Engineer: The target is a STAS domain-containing protein from an unclassified Helicobacter.

Target sequence: MKITISEAEKNQPFLAIEGKIKTYEDFLEFKNSIEVVLEKNKNKSALFLFFIDTYPINSYAIGYLMKLKENDGIDLQLYTNNMKTLNLFKYLELDKKFQIIIKQTKDR

Starting binder: ETLPEYLRRNGVALVLEEDESGRIEVTVTPDPDAPTDAATQARAVQDIVRRLLRRLPGYRVRRFEWDGHRWRLLLAQ

Modelled complex:
């Protein structure tokens, strides 16, 4: 799994995630990266996540995204370039809580 | 209650993988310290699958087995 940290508009934190979130260790890497970014950006209300061909994604990661929104009040902005990833989010009911936007990359 | 919340409450994690033919392999792994007997756990997995099938019209369970470490299911039309 590769995670690239950058900034979106208005200097909001942005993470691009490539690879798989299949194992518990993959989930911990995902979670820890987000928590480092959130700690460094306490004065920001939004977090942008772009899942680039990120498939599969385990239910630990999905539950963590739900916790960030529901419990921590983080304004998550979710994007993916992969229809399988979007469908996975729908099967696991993430689409009931989040708007998930399809976005292409130049290399796709 | 959302499906990820249900999974956490039952001490299990789910991985779902769809292949090129549209068959869906579902793996349900008990958390290492989840104290649940096999019959109770099988019932929870059946409830999880029933909930997934509501979102997968026309799909049926083609395989449902314990491999010694995790539940493995195959969903297909």
């Amino acid at each position: 799994m590769k995670i690239t940290i950058s900034e979106a508009e208005k200097n909001q934190p942005f993470l691009a995630i490539e690879g798989k979130i299949k194992t518990y260790e993959d989930f911990l890497e995902f979670k820890n990266s987000i928590e480092v970014v959130l700690e460094k950006n306490k004065n920001k209300s939004a977090l942008f996540l772009f899942f680039i061909d990120t498939y599969p994604i385990n239910s630990y990661a999905i539950g963590y995204l739900m916790k960030l929104k529901e419990n921590d009040g983080i304004d998550l902005q979710l994007y993916t370039n992969n229809m399988k990833t979007l469908n996975l989010f729908k099967y696991l009911e993430l689409d009931k809580k989040f708007q998930i936007i399809i976005k292409q990359t130049k290399d796709r | 209650e959302t499906l990820p919340e249900y999974l956490r409450r039952n001490g299990v994690a789910l991985v779902l993988e769809e292949d090129e033919s549209g068959r869906i392999e579902v793996t349900v792994t008990p958390d290492p310290d989840a104290p649940t007997d096999a019959a109770t756990q099988a019932r929870a997995v059946q409830d999880i699958v029933r909930r997934l099938l509501r979102r997968l019209p026309g799909y049926r369970v083609r395989r449902f087995e314990w491999d010694g470490h995790r539940w493995r299911l195959l969903l297909a039309q």

Analyst: All structures and binding changes here are computed predictions, and none is confirmed by measurement.

Engineer: The first trial is L52T, in the binder's second helix. Does it retain, exceed or fall short of the starting design's binding?

Analyst: It is predicted to fall far short. Binder L52 rests against target Y91, while threonine makes no lasting contact, and the binder's first strand loses contacts with target K22, Y55 and L88. A shorter, polar side chain probably covers the tyrosine ring poorly. The starting design remains the parent.

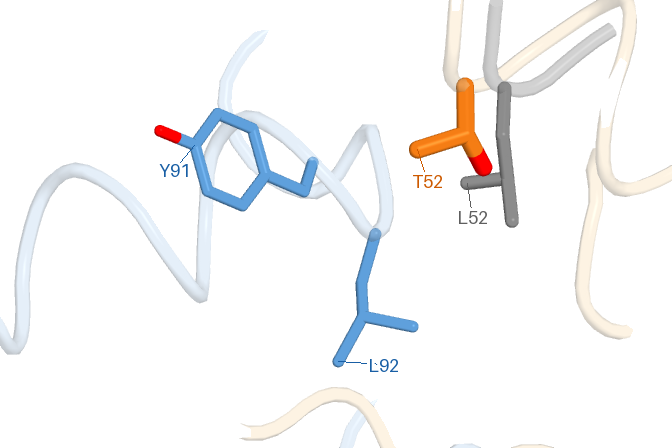
L52T beside target Y91 and L92, with the old side chain gray, the new one orange and target residues blue. Each close-up shows one of several predicted models, with close polar atoms joined by dashes; the description keeps to bonds found in a majority of the models.

Engineer: Can I order L16S, in the first strand, without worrying about losing binding?

Analyst: No, predicted binding drops sharply. Binder L16 nestles against target L88 and Y91, and the serine variant has no reliable bound arrangement. A small hydroxyl side chain likely cannot replace leucine on that hydrophobic patch.

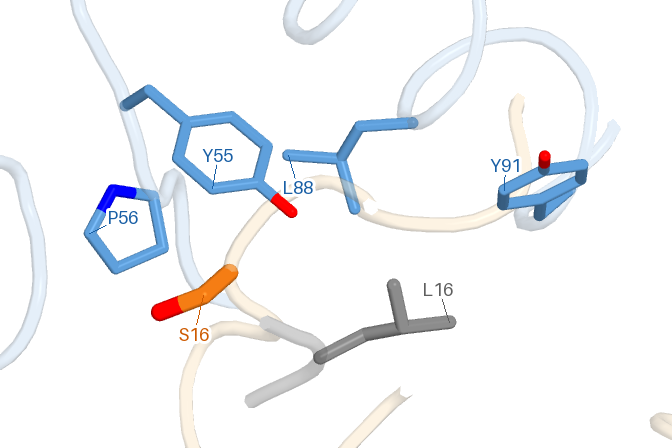
L16S laid onto the parent's pose, near target Y55, P56, L88 and Y91.

Engineer: Tell me whether E17L with R55Y binds better or worse than the parent.

Analyst: Much worse, by prediction. In the parent, strand residue E17 forms a salt bridge with target K22, and helix residue R55 forms one with target D95 while hydrogen-bonding to the K90 backbone. Both charges are removed, and the variant's position on the target becomes uncertain. This trial cannot assign the loss to either mutation.

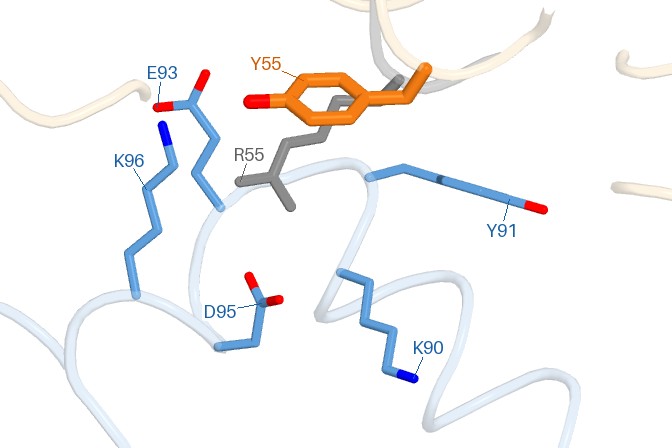
R55Y laid onto the parent's pose, near target K90, Y91, E93, D95 and K96.

Engineer: Does E18W with L56H retain, exceed or fall short of the parent's binding?

Analyst: It is expected to retain it. On the strand, W18 keeps the backbone hydrogen bond to target Y55, loses the one to K84 and leans on Y91. In the loop, H56 touches target Y91 as leucine does and adds a hydrogen bond. Binder L3 loses its hold on target L92 and E93, so gains and losses may cancel. Neither mutation is kept.

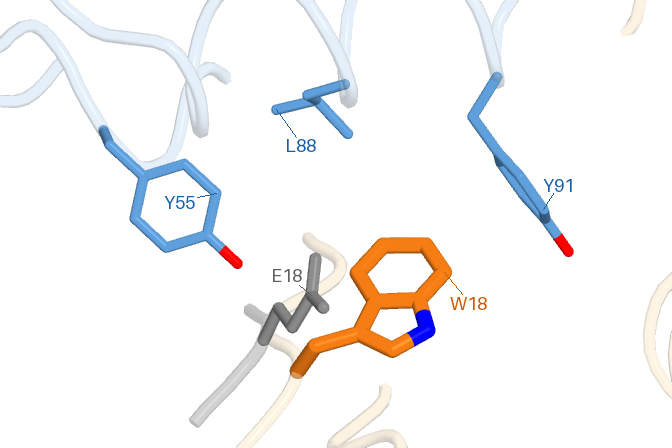
E18W with target Y55, L88 and Y91.

Engineer: Can I order L52G without losing binding?

Analyst: No, the prediction is a large drop. Glycine only grazes target Y91, and binder E17 loses its salt bridge to target K22. Together with the threonine result, this suggests that position 52 needs hydrophobic bulk, though glycine may also weaken the helix.

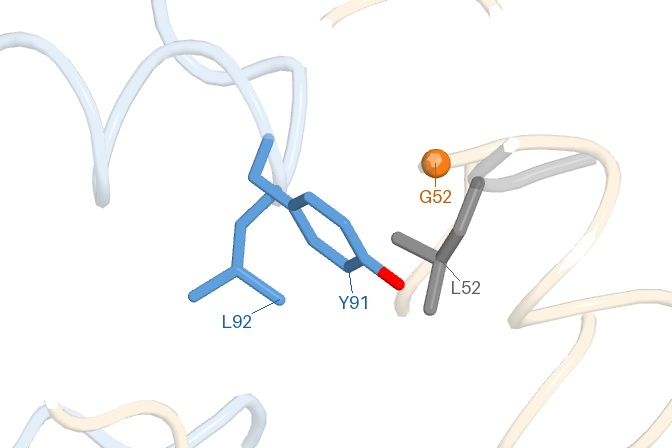
L52G with target Y91 and L92.

Engineer: Is E17Y alone better or worse than the parent?

Analyst: Worse, as modelled. Glutamate lies along target K22 and P56, pairing with the lysine's charge. Tyrosine contacts target Y55 instead, and neighboring binder V15 also loses K22. Here the new aromatic contact apparently doesn't make up for those losses.

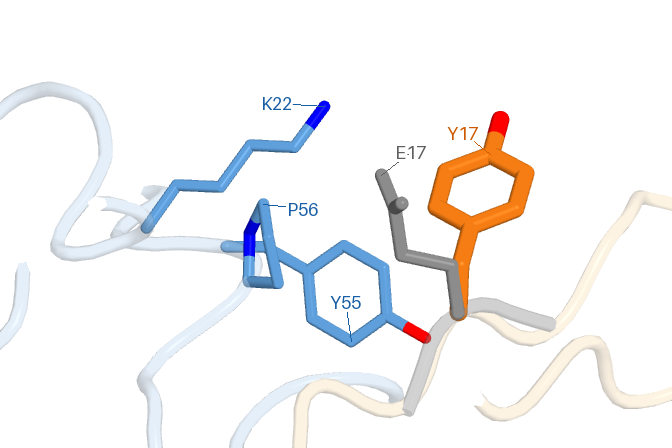
E17Y with target K22, Y55 and P56.

Engineer: How does A13V with R55Q compare with the parent?

Analyst: It falls short in the prediction. Strand residue V13 touches target Y60, just as alanine does. Q55 hydrogen-bonds to the target's Y91 backbone but gives up arginine's contacts with K90, E93 and D95. The visible loss is at position 55, although neither mutation is isolated.

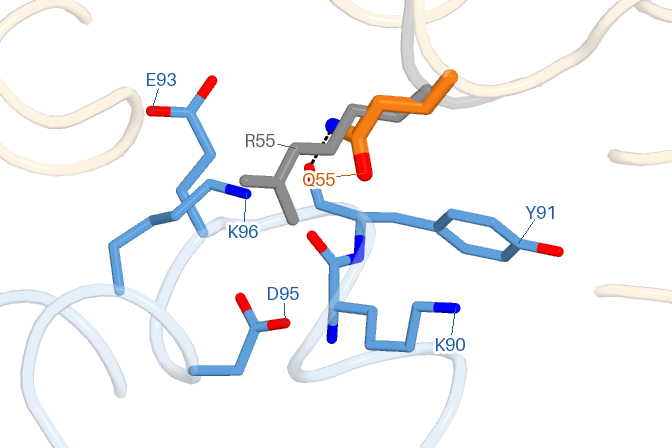
R55Q with target K90, Y91, E93, D95 and K96.

Engineer: Can I order L7S, in the first helix, without losing binding?

Analyst: No, binding likely drops. Binder L7 only brushes target S59, and serine has no stable contact, so the direct change explains little. Binder L3 also loses its backbone hydrogen bond to target E93, which suggests that the leucine helps position the helix.

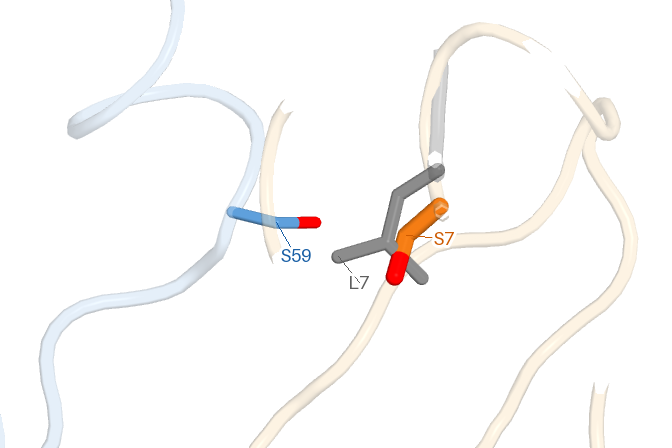
L7S with target S59.

Engineer: Tell me whether A13M binds better or worse than the parent.

Analyst: Better, according to the prediction. Alanine at this strand position reaches only target Y60, whereas methionine lies against both N58 and Y60. Its long, flexible side chain probably covers surface that alanine leaves open. A13M is carried forward as the new parent.

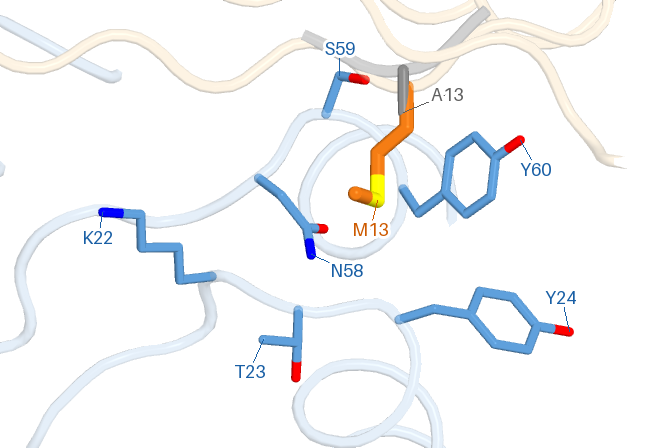
A13M with target K22, T23, Y24, N58, S59 and Y60.

Engineer: Does R8K with R55Y retain, exceed or fall short of that parent's binding?

Analyst: It should retain it. In the first helix, R8 skims target G63 and K67, and lysine makes no consistent contact. Y55 on the binder loses the D95 salt bridge but lies against target K90, Y91 and E93, with hydrogen bonds to E93 and K96. So arginine is replaceable here. That casts suspicion on E17L in the earlier pair, though the parent differs. Neither mutation is kept.

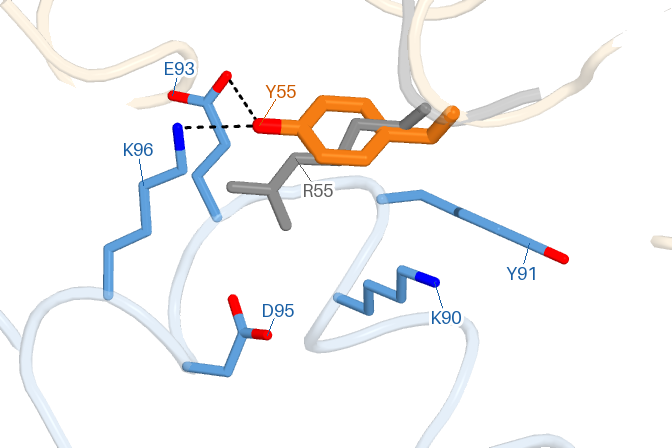
R55Y with target K90, Y91, E93, D95 and K96.

Engineer: Can I order T2M with E17W without losing binding?

Analyst: Yes, predicted binding holds steady. Near the binder's N terminus, M2 keeps threonine's contacts with target M66 and K97 and extends to E93 and K96. W17 gives up the K22 salt bridge but covers target Y55 and P56. The salt bridge is therefore dispensable in this pair, perhaps because the added packing compensates. The parent stays.

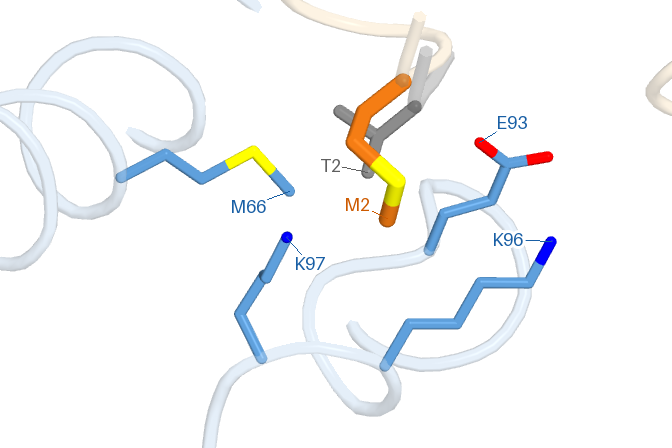
T2M with target M66, E93, K96 and K97.

Engineer: Is M13P better or worse than the parent?

Analyst: Far worse, in the prediction. Proline still touches target Y60 but no longer N58, while binder L14 loses target L92 and binder D31 loses its hydrogen bond to Y60. Proline is short and restricts the backbone, so it may distort the strand just where L14 pairs with target S59.

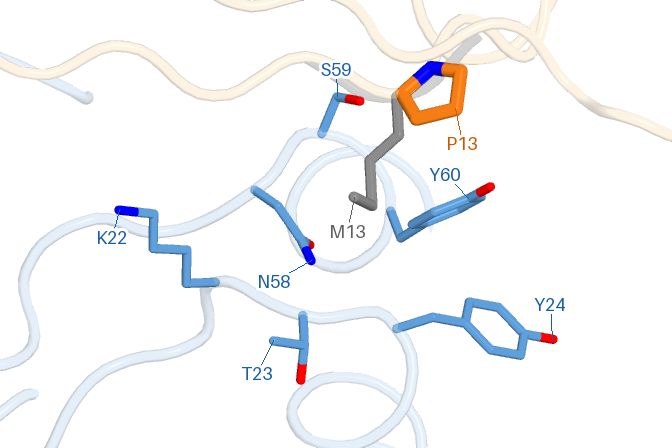
M13P with target K22, T23, Y24, N58, S59 and Y60.

Engineer: Does R8D with L14N retain, exceed or fall short of the parent's binding?

Analyst: It falls far short, computationally, with no trustworthy placement on the target. In the parent, L14 makes backbone hydrogen bonds with target S59 and touches L92, while R8 has only glancing contacts. Asparagine may suit this strand position poorly and aspartate may unsettle the helix, but their effects cannot be separated.

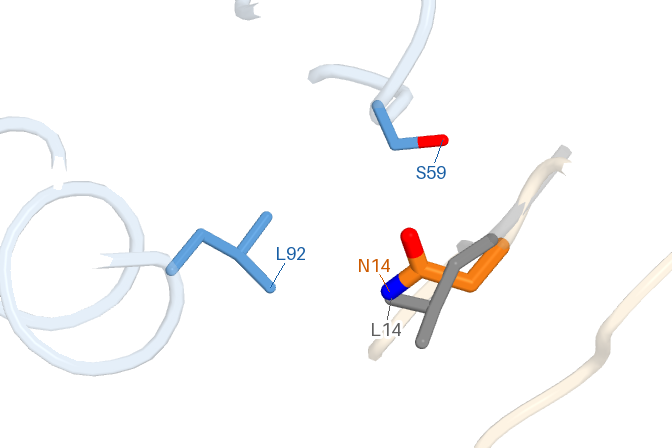
L14N laid onto the parent's pose, near target S59 and L92.

Engineer: Can I order T36P with R54E without losing binding?

Analyst: Yes, binding is expected to improve. Neither loop position 36 nor helix position 54 has a persistent target contact, before or after. Elsewhere, binder E5 gains contact with target M66 and a salt bridge to K97, and binder R8 settles against G63. Loop stiffening or altered charge might contribute, but the contacts don't reveal the cause or which mutation matters. Both join the parent.

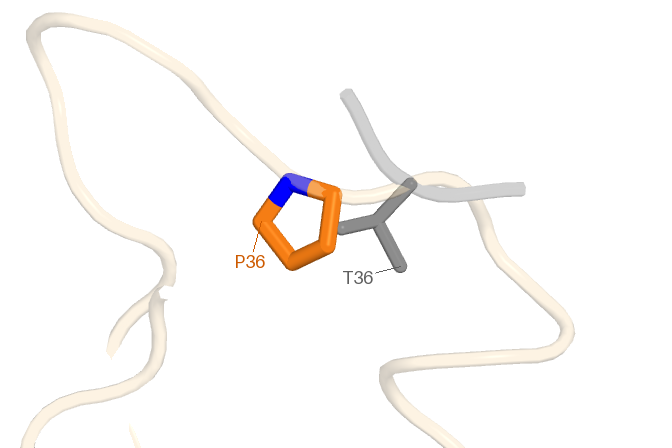
T36P with the old binder laid onto the new pose and no target residue close enough to draw.

Engineer: Tell me whether R8P with R55G binds better or worse than this parent.

Analyst: Much worse, as computed. P8 still touches target G63, but G55 loses arginine's hydrogen bond to the target's K90 backbone and offers nothing in its place. Binder T2, L3 and P4 also lose contacts. Proline and glycine both tend to destabilize helices, so either could be responsible.

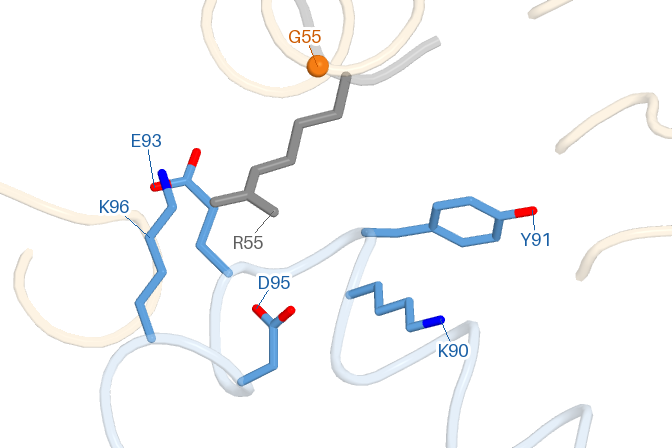
R55G with target K90, Y91, E93, D95 and K96.

Engineer: How does D31H compare with the parent?

Analyst: It is predicted to retain its binding. In this binder loop, aspartate hydrogen-bonds to target Y60. Histidine stays against Y60 but moves its hydrogen bond to target Y24, touching that ring too. Binder E5 meanwhile loses its salt bridge to target K97. Either polar side chain seems to suit these tyrosines, and the parent keeps D31.

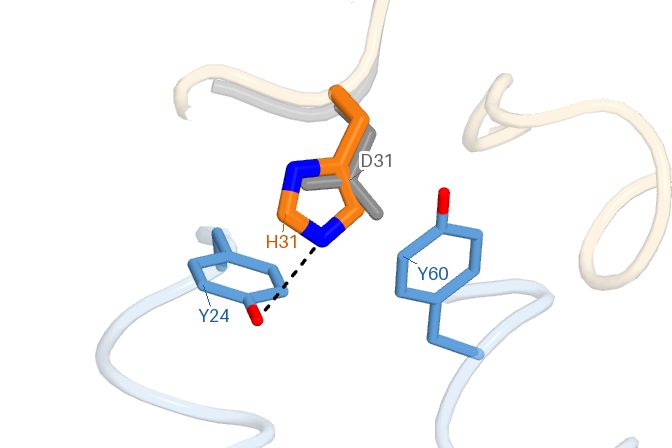
D31H with target Y24 and Y60.

Engineer: Can I order L3F with L14H without losing binding?

Analyst: Yes, it should hold steady. In the first helix, F3 keeps the backbone hydrogen bond to target E93 and adds packing against L92 and E93. H14 preserves the backbone bonds to target S59, but its side chain trades L92 for S59. Phenylalanine may be covering what L14 leaves behind. The parent is unchanged.

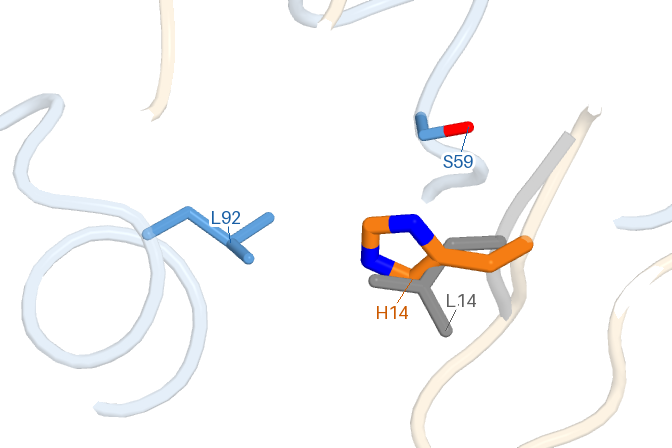
L14H with target S59 and L92.

Engineer: Is P4L with L14T better or worse than the parent?

Analyst: Far worse, by prediction. Binder P4, at the start of the first helix, fits among target S59, I62, M66 and L92. Leucine keeps only M66 of these and picks up L94. T14 retains the S59 backbone bonds but loses target L92, and binder T2 and E5 lose M66. Thinner hydrophobic packing is a plausible cause, though neither mutation is isolated.

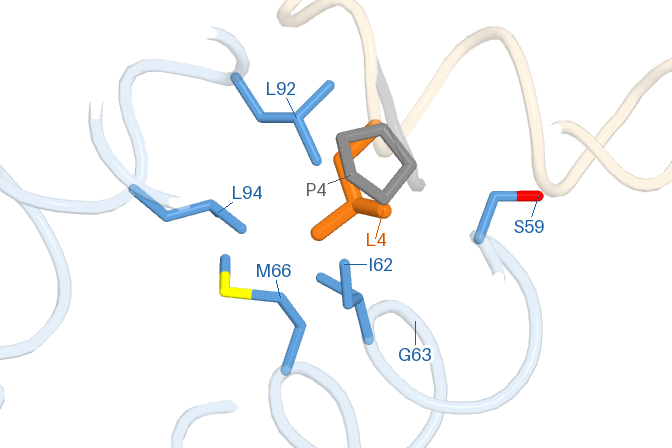
P4L with target S59, I62, G63, M66, L92 and L94.

Engineer: Which design is best overall?

Analyst: The one carrying A13M, T36P and R54E, which is predicted to bind far better than the start, with a confidently modelled interface.

Final binder: ETLPEYLRRNGVMLVLEEDESGRIEVTVTPDPDAPPDAATQARAVQDIVRRLLERLPGYRVRRFEWDGHRWRLLLAQ

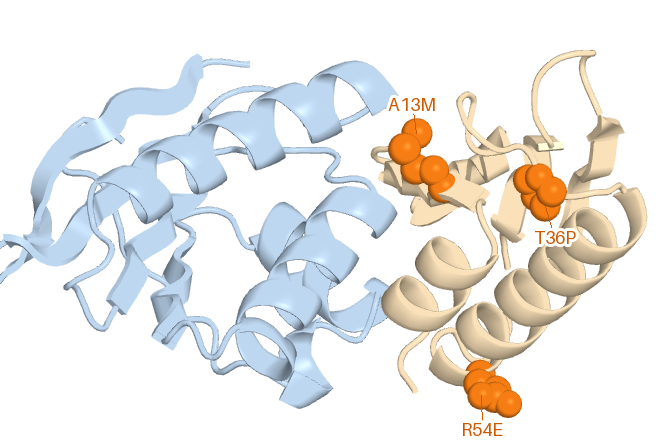
The whole final complex, with the target pale blue, the binder pale orange and side chains that differ from the start as orange spheres.

Engineer: What does this target want from a binder?

Analyst: The predictions favor hydrophobic cover for target L88, Y91 and L92, with leucine at binder positions 16 and 52. Small replacements at either are very costly. They also favor a strand whose position 14 pairs through its backbone with target S59. Beside it, a long, flexible M13 does best, reaching target T23, Y24, N58 and Y60 in the final design.

In the first helix, they favor keeping compact P4 against target I62 and M66, with L7 as likely support. Around the edges there is more freedom. Glutamate at 17 complements target K22, although tryptophan is tolerated alongside T2M. Position 55 appears to suit a large hydrogen-bonding residue, arginine or tyrosine, and position 31 accepts aspartate or histidine. P36 and E54 are favored as a pair, without direct contact.

The predictions argue against proline at 13, tyrosine alone at 17 and serine at 7. Asparagine or threonine at 14, glutamine or glycine at 55, and aspartate or proline at 8 also warrant caution, though each appears only alongside another mutation.